Designing a nanobody against a VOC family protein

How do you cover an oily patch without stranding the polar groups around it? That is the problem at this site on a VOC family protein from Alphaproteobacteria, where leucine, isoleucine and proline lie among histidines, charged side chains and exposed backbone. Any polar group that a binder shields from water needs a new partner.

Target sequence: MSKIYHIAVKVPDVDKAKVFYKNLFGFEELKQSKVRDHTSCHLTDGVIDLAIIQYDSEDSPEAGLSGAGPCIHHFGVEVTDLESSHKQLKEMGCEILSKPGILPIKFRSPFGVVAEISPTGYFDTKHKNG

Starting nanobody: QVQLQESGGGLVQPGGSLRLSCSASGSVRFFGRMGWYRQALGKQRELVANILIYGDTKYIDSVKGRFTISRDNAKNMVYLQMNSLKPEDTAVYFCNAETVKDEDDETTEDYWGQGTQVTVSS

The two are predicted to dock like this:
């Protein structure tokens, strides 16, 4: 039921990194946006949403969640029941990192790994006509 | 573009029940808030109930205990179960949906249905 559909990587330069992955693997660009303190570019292989994230600085609130410098920052899971899964995260001792009402719901496991949950179909990685 | 389509309105006697349904179709797949508003003749549109994507609900005082809002996120449906209806519940009922805030785009947009008439006859 639950499936991994998202991987986020932290990079120093989103424009250079997206060109690298597009040229090397032929990934399709879905979108790019700037929100608060980071720029995100979403690429896809048709299955996985690969977010390439450039933070404005290492002092940005989320930049260091998975360590300093370039890294795999987190992964994301699509769940079938968002409300139930959110409750389970709290019961299992996860730290909820996202503000209420924002998707995805970002969390840190009790052993320290950052991940996200989203409703089924949140990551639109299938090619749409048009 | 999003289209909201209400159903379930009609004429009912005082004390009766109706169940309103609203389906959302179009390019938006997730709504942070879905809800129901109503507008009686000569009155301003007012909130009746809303429900957040995480499950939280809010009702105006005049309907608490009589109306129940629920949603089905997989189908993008919102429902309003209306029990113990009174003549003062007579109004056009509008479905409303607000897009979810995304970590990559915190802007939201509101969408409205065309409305469905609920009439509680004395």
């Amino acid at each position: 039921m639950s499936k991994i559909y998202h991987i986020a990587v932290k990079v120093p330069d989103v424009d250079k990194a997206k060109v690298f992955y597009k040229n090397l693997f032929g990934f399709e660009e879905l979108k790019q946006s700037k929100v608060r303190d980071h720029t995100s570019c979403h690429l896809t292989d048709g299955v996985i949403d690969l977010a390439i994230i450039q933070y404005d600085s290492e002092d940005s609130p989320e930049a260091g969640l998975s360590g300093a410098g370039p890294c795999i920052h987190h992964f994301g899971v699509e769940v079938t029941d968002l409300e139930s899964s959110h409750k389970q995260l709290k019961e299992m001792g996860c730290e909820i990192l996202s503000k209420p009402g924002i998707l995805p719901i970002k969390f840190r496991s009790p052993f320290g790994v950052v991940a996200e949950i989203s409703p089924t179909g949140y990551f639109d990685t299938k090619h749409k006509n048009g | 573009q999003v289209q909201l389509q209400e159903s379930g309105g009609g004429l009912v006697q005082p004390g009766g029940s109706l169940r309103l349904s609203c389906s959302a179709s179009g390019s938006v797949r997730f709504f942070g808030r879905m809800g129901w508003y109503r507008q009686a003749l000569g009155k301003q549109r007012e909130l009746v109930a809303n429900i957040l994507i995480y499950g939280d609900t809010k009702y105006i005082d005049s309907v608490k205990g009589r109306f129940t809002i629920s949603r089905d996120n997989a189908k993008n449906m919102v429902y309003l179960q209306m029990n113990s209806l009174k003549p003062e519940d007579t109004a056009v009922y509008f479905c409303n949906a607000e897009t979810v805030k995304d970590e990559d785009d915190e802007t939201t947009e509101d969408y409205w249905g065309q409305g469905t008439q609920v009439t509680v006859s004395s």

All structures and binding effects here come from computation, with none measured in an experiment. Numbering runs sequentially along each chain, without an antibody scheme.

The nanobody's CDR1 loop initially meets the target's Pro119 to Tyr122, CDR2 lies between a helix and the loop around target Gly101, and the acidic CDR3 reaches toward target Arg36 and His42. Each mutant is built on and compared with the best design so far, called the working design.

Mutant 1. With p.Arg29Ser + p.Val100Tyr + p.Lys101Tyr, the binder is predicted to fall far short of the working design. Its Arg29 originally hydrogen-bonds to the backbone of target Gly121, while Val100 and Lys101 lie against target Leu103 and Ile102. Serine may be too short and the tyrosines too bulky, but the mutant has no reliable placement to inspect.

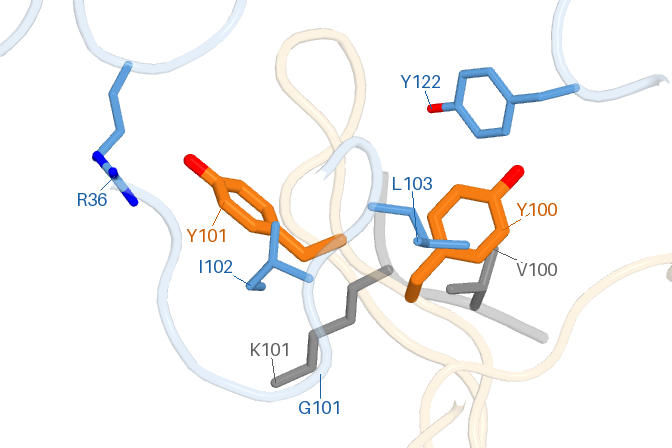
Binder mutations p.Lys101Tyr and p.Val100Tyr near target Ile102 and Leu103, with old side chains in gray, new ones in orange and target residues in blue. Here and below, any dashes link polar atoms that lie close in one sampled model; the text counts only contacts that most of the models share.

Mutant 2. The binder is changed by p.Phe30Tyr + p.Leu52Lys, and the predicted result is impaired binding. In CDR1, Phe30 rests against target Pro119, Gly121 and Tyr122, whereas CDR2's Leu52 has no consistent partner. Either the added hydroxyl or the new charge could be costly to bury, though the modelled complex is too uncertain to tell.

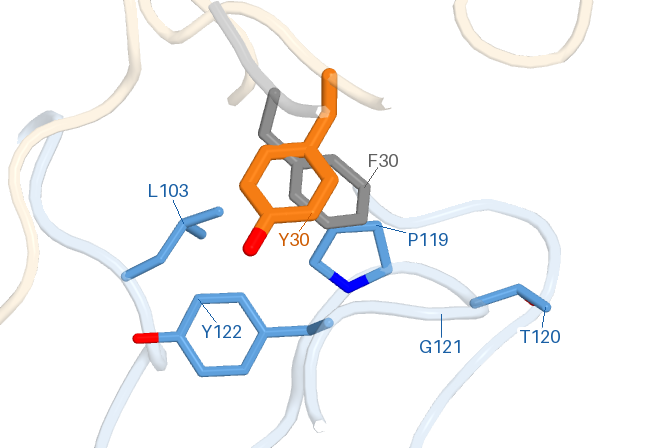
Binder p.Phe30Tyr beside target Pro119, Gly121 and Tyr122.

Mutant 3. Upon p.Glu103Ser, the complex is expected to form about as readily as before. This CDR3 glutamate makes a salt bridge with target Lys106 but also sits near the target's Glu62 and Glu116. Serine gives up attraction and repulsion together, which may cancel, and its backbone hydrogen-bonds to target His38. The working design keeps glutamate.

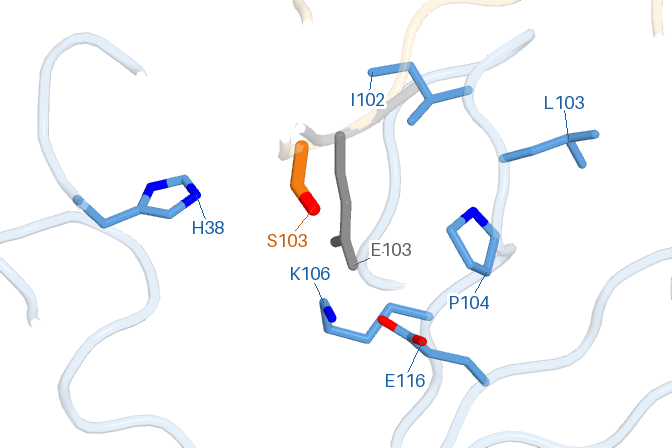
Binder p.Glu103Ser among target His38, Lys106 and Glu116.

Mutant 4. Once p.Phe30Thr + p.Tyr54His is introduced, the nanobody becomes a much weaker binder in the prediction. CDR2's Tyr54 normally touches target His86, Pro100, Gly101 and Ile105 and hydrogen-bonds to the Ile102 backbone. Both replacements are smaller and more polar, so lost nonpolar coverage is a plausible cause, although no dependable complex emerges.

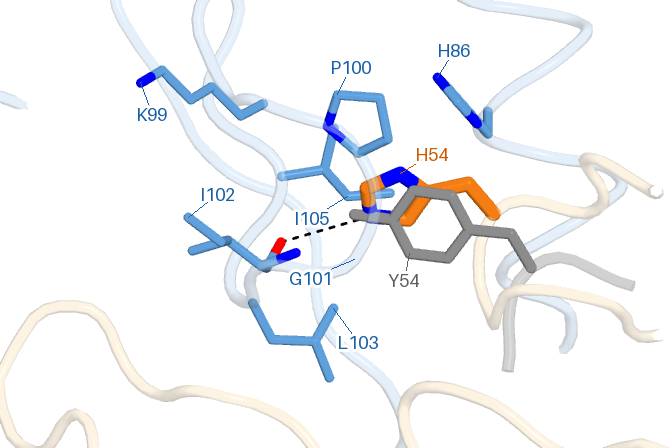
Binder p.Tyr54His near target His86, Pro100, Gly101 and Ile105.

Mutant 5. By the calculation, p.Arg33Lys + p.Glu103Arg + p.Glu106Asp is likely an improvement. The binder's Arg103 forms a salt bridge with target Glu116, formerly a like-charged neighbor, and hydrogen-bonds to His74 and His38, though it now sits near the positive Lys106. Binder Asp106 preserves the salt bridge to target Arg36, and position 33 stays out of steady contact. The charge reversal is a tempting explanation but is not isolated. All three mutations enter the working design.

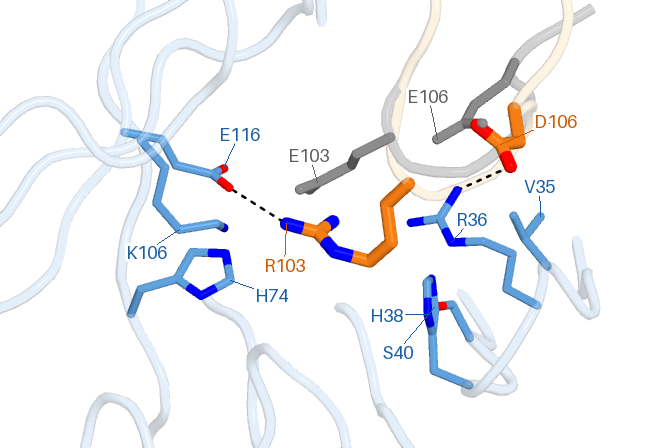
Binder p.Glu103Arg and p.Glu106Asp with target Arg36, His38, His74, Lys106 and Glu116.

Mutant 6. After p.Arg29Tyr + p.Tyr54Arg + p.Asp102Tyr, the modelled binder holds the target far more loosely than the working design does. The replaced Arg29 and Asp102 hydrogen-bond to the target's Gly121 and Tyr122 region. Arginine at binder position 54 would also bring charge toward target Ile105. With no trustworthy arrangement for the mutant, these remain suspects.

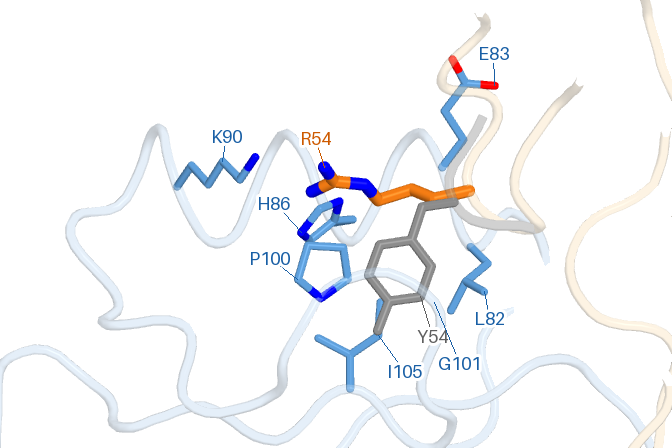
Binder p.Tyr54Arg, laid onto the earlier design's pose, near target Leu82, His86 and Ile105.

Mutant 7. Carrying p.Phe30Asp + p.Gly32Ser + p.Ile53Ala, the binder is predicted to underperform the working design badly. Aspartate replaces the ring beside target Pro119, serine adds bulk where glycine grazes target Gly101, and alanine shortens a side chain that touches target Leu82 and Leu103. Stripping away hydrophobic surface could explain why the model finds no convincing fit.

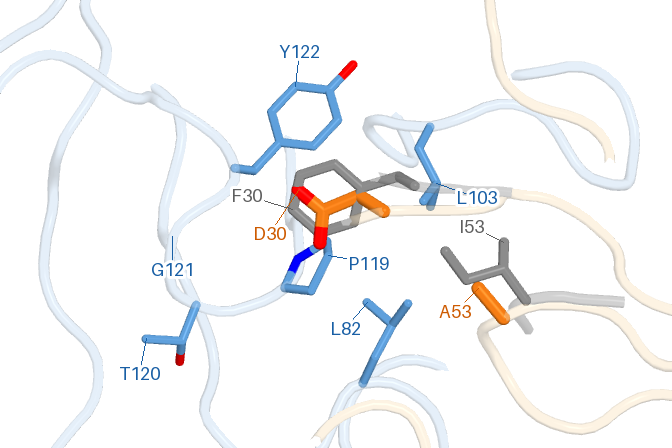
Binder p.Phe30Asp and p.Ile53Ala with target Leu82, Leu103, Pro119 and Tyr122.

Mutant 8. The next change is p.Arg29Glu + p.Phe30Glu + p.Tyr54Phe, and a severe loss of binding is computed. CDR1 trades a hydrogen-bond donor and a ring for acids, near the target's Gly121 backbone and acidic Asp124. Binder position 54 also loses its hydroxyl. The binder's placement is unresolved, so the costs cannot be separated.

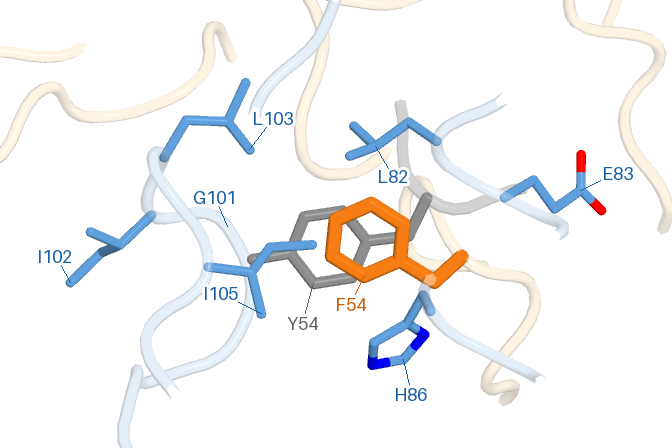
Binder p.Tyr54Phe near target His86, Gly101, Ile102 and Ile105.

Mutant 9. With p.Ile53Met + p.Tyr54Phe, the complex is predicted to form much less readily. Both CDR2 replacements are hydrophobic, yet no credible docking results. Flexible methionine may fit target Leu82 and Leu103 less well than branched isoleucine, and phenylalanine cannot make a side-chain hydrogen bond to the target's Ile102 backbone. Nonpolar character alone appears insufficient.

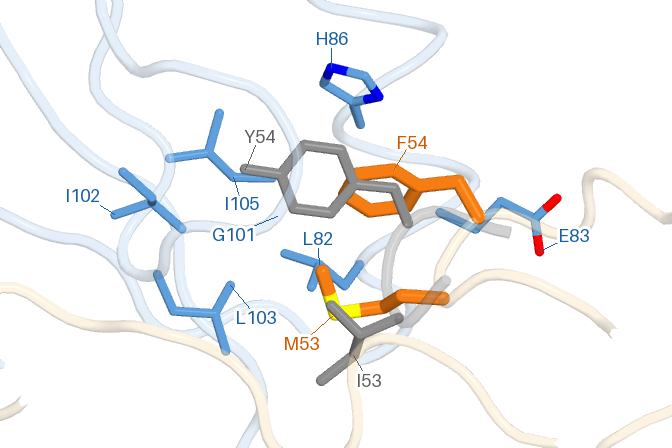
Binder p.Tyr54Phe and p.Ile53Met with target Leu82, His86, Leu103 and Ile105.

Mutant 10. Introducing p.Phe30Tyr + p.Lys101Tyr gives a weaker predicted binder. Its Tyr30 still meets target Pro119 and Tyr122, exchanging Gly121 for Leu103. Binder Tyr101 touches target Ile102 but lacks the backbone-to-backbone hydrogen bond that lysine makes with Leu103. Hydrogen bonds to target Tyr122 and His38 also disappear, and new links to Gly101 and Lys90 apparently do not compensate.

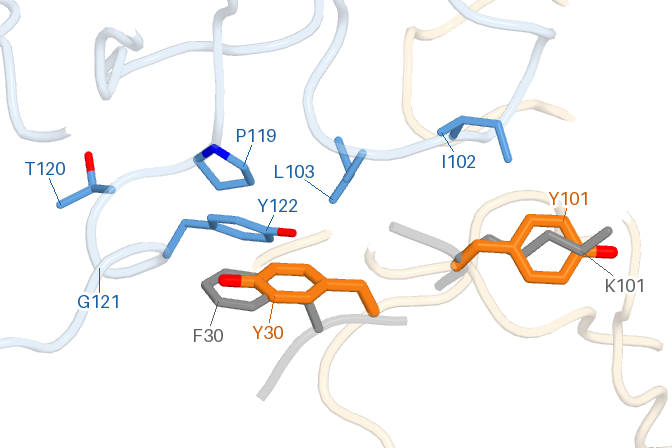
Binder p.Phe30Tyr and p.Lys101Tyr beside target Ile102, Leu103, Pro119 and Tyr122.

Mutant 11. On its own, p.Tyr54Met is likely a wash for predicted binding. Methionine retains contact with target His86, Gly101 and Ile105 but loses the hydrogen bond to Ile102, while binder Leu52 takes over contact with target Pro100. Neither ring nor hydroxyl seems indispensable in this setting, so the missing hydroxyl alone is a poor explanation for the phenylalanine mutants. Tyrosine stays.

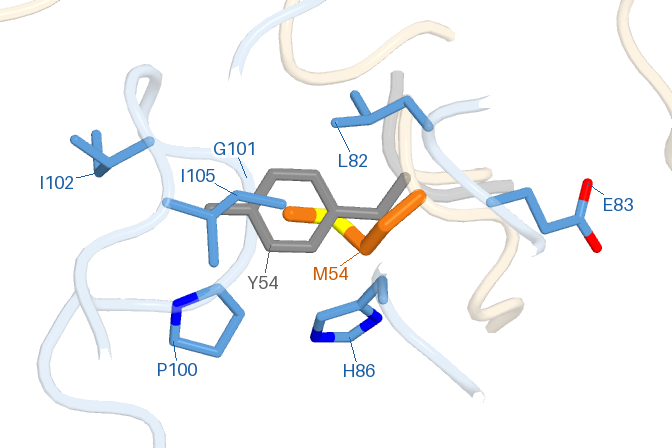
Binder p.Tyr54Met near target His86, Pro100, Gly101 and Ile105.

Mutant 12. After p.Gly55Gln + p.Asp102Gly, the binder is expected to grip the target far more tightly than the working design does. CDR2's Gln55 lies against target Glu83, which glycine only brushes, while CDR3's Gly102 surrenders a hydrogen bond to target Tyr122. The binder shifts: its Leu52 meets target Pro100 and Gly101, and its Tyr54 switches backbone partners from Ile102 to Gly101. Added contact, a more flexible CDR3 or both could be responsible. Both mutations are carried forward.

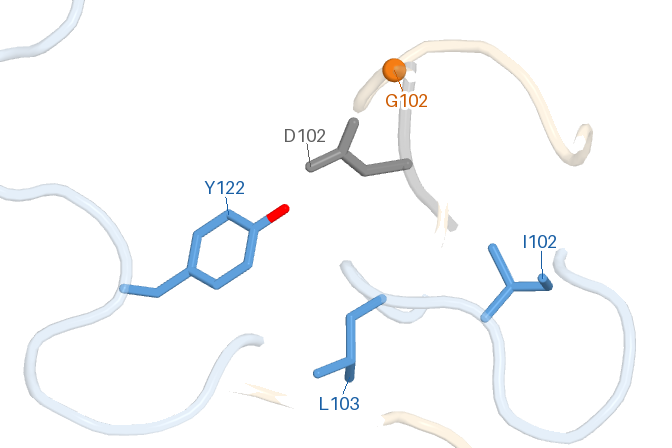
Binder p.Asp102Gly near target Ile102, Leu103 and Tyr122.

Mutant 13. With p.Arg103Leu + p.Asp104Val, the modelled binder underperforms the working design. Leucine keeps arginine's current contacts with target Tyr122 and Phe123 and adds Lys31 and His42. Valine, however, only skims the target's histidines, where aspartate sits against His38. This polar region may suit a hydrogen-bond acceptor better than a hydrocarbon, though either mutation could contribute.

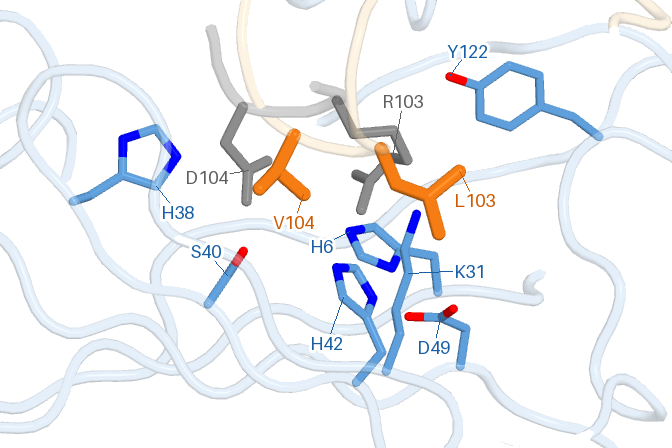
Binder p.Arg103Leu and p.Asp104Val among target Lys31, His38, His42 and Tyr122.

Mutant 14. The binder is changed by p.Val100Gln, and the prediction is enhanced binding. At this CDR3 position, glutamine keeps valine's contact with target Ile102 and adds a hydrogen bond to the Leu103 backbone. Its methylene groups can cover nonpolar surface while its amide satisfies the main chain, which probably outweighs binder Leu52 losing touch with target Gly101. Gln100 joins the working design.

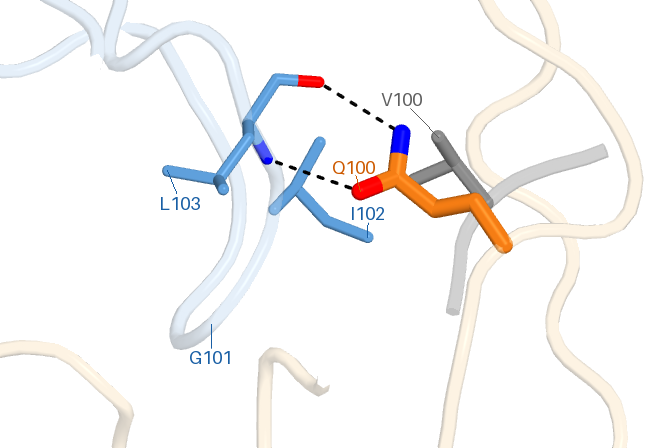
Binder p.Val100Gln beside target Gly101, Ile102 and Leu103.

Mutant 15. Upon p.Tyr54Met + p.Asp105Tyr, the complex is expected to form far less readily. Methionine keeps target His86 and Ile105 but loses Leu82 and Gly101. Binder Tyr105 abandons aspartate's salt bridge with target Arg36 for contacts with Glu62 and Ile102, and binder Asp104 loses its hydrogen bond to target His42. Methionine's earlier neutrality casts suspicion on position 105, but that test predates the shift in pose.

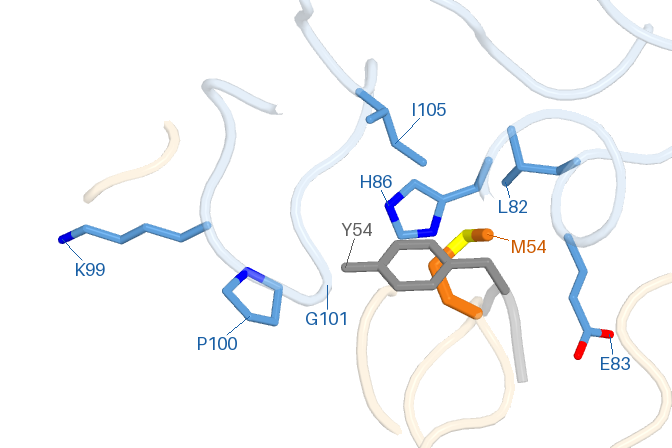
Binder p.Tyr54Met near target Leu82, His86, Gly101 and Ile105.

Mutant 16. Once p.Lys33Arg + p.Arg103Ser is introduced, the binder is predicted to be neither tighter nor weaker. Its Arg103 now lies against target His42 and pairs with Asp49, whereas serine merely grazes target Lys31 and Tyr122. Binder Arg33 gains only a glancing touch of target Pro100. The contacts do not explain why losing the salt bridge costs so little. Neither mutation is kept.

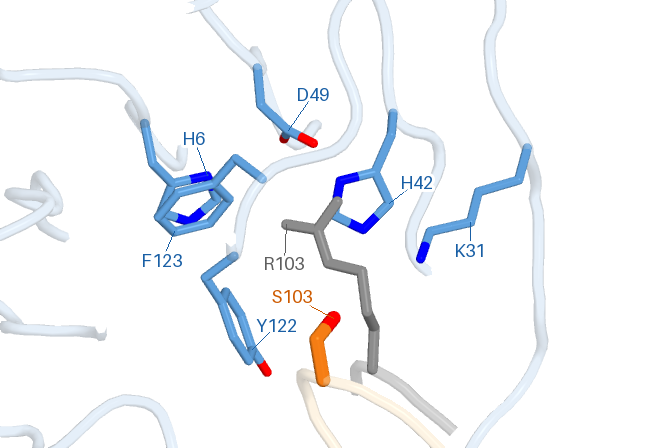
Binder p.Arg103Ser with target Lys31, His42, Asp49 and Tyr122.

Mutant 17. In the model, p.Lys58Glu + p.Arg103Ser is likely a wash. Binder position 58 has no lasting target contact with either charge. Binder Ser103 replaces the salt bridge to target Asp49 with a hydrogen bond to Lys31. Serine's repeated neutrality suggests that position 103 needs no particular charge. The working design is unchanged.

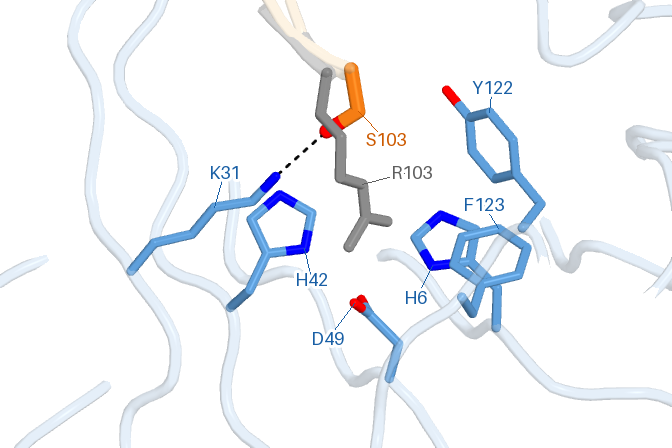
Binder p.Arg103Ser near target Lys31, His42 and Asp49.

Mutant 18. After p.Arg29Lys + p.Tyr54Pro + p.Asp56Thr, the binder's predicted hold is far looser than the working design's. Lysine fails to keep arginine's hydrogen bond to target Gly121. Proline still touches target His86 and Ile105 but loses Leu82 and the Gly101 hydrogen bond, and threonine forfeits aspartate's salt bridge with target Lys90. The damage may be spread across all of these losses.

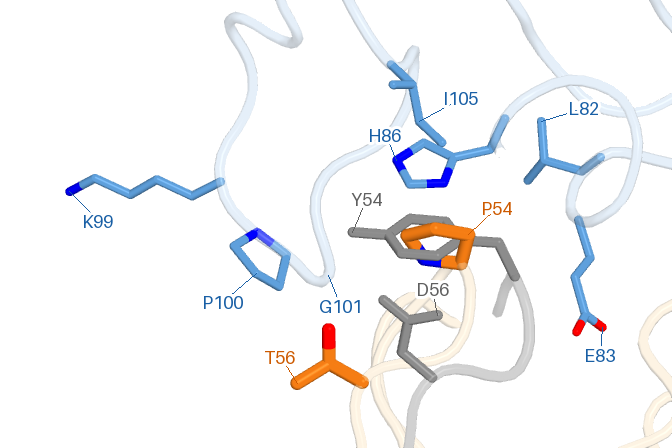
Binder p.Tyr54Pro and p.Asp56Thr with target His86, Lys90, Gly101 and Ile105.

The best design overall is mutant 14, carrying p.Arg33Lys + p.Gly55Gln + p.Val100Gln + p.Asp102Gly + p.Glu103Arg + p.Glu106Asp. It is predicted to bind far better than the starting nanobody, and its interface is modelled with confidence.

Final sequence: QVQLQESGGGLVQPGGSLRLSCSASGSVRFFGKMGWYRQALGKQRELVANILIYQDTKYIDSVKGRFTISRDNAKNMVYLQMNSLKPEDTAVYFCNAETQKGRDDDTTEDYWGQGTQVTVSS

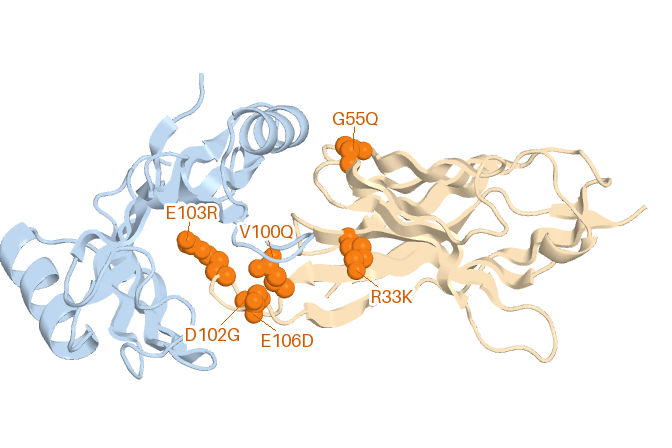
The final complex, with the target in pale blue, the binder in pale orange and side chains that differ from the start as orange spheres.

So what does this target want? The predictions favor a hydrophobic center, with binder Phe30 against target Leu103, Pro119 and Tyr122, Leu52 against Pro100, and Ile53 against Leu82 and Leu103. Binder position 54 appears to need a sizeable side chain reaching target His86 and Ile105. Tyrosine serves, and methionine matches it in the earlier pose.

Around that center, the predictions favor partners for the target's backbone: binder Arg29 for Gly121 and Gln100 for Leu103, the latter being the only gain traced to a single mutation. Binder Gln55 and Gly102 are favored as a pair. Acids suit the polar rim, with binder Asp56 facing target Lys90, Asp104 facing His42, and Asp105 and Asp106 facing Arg36. Binder position 103 accepts arginine or serine.

The predictions argue against small or charged replacements in the hydrophobic center, tyrosine at binder positions 30 and 101, giving up Arg29, and trading the rim's acids for uncharged side chains. These warnings come from combined mutations, so each is less certain for any one position.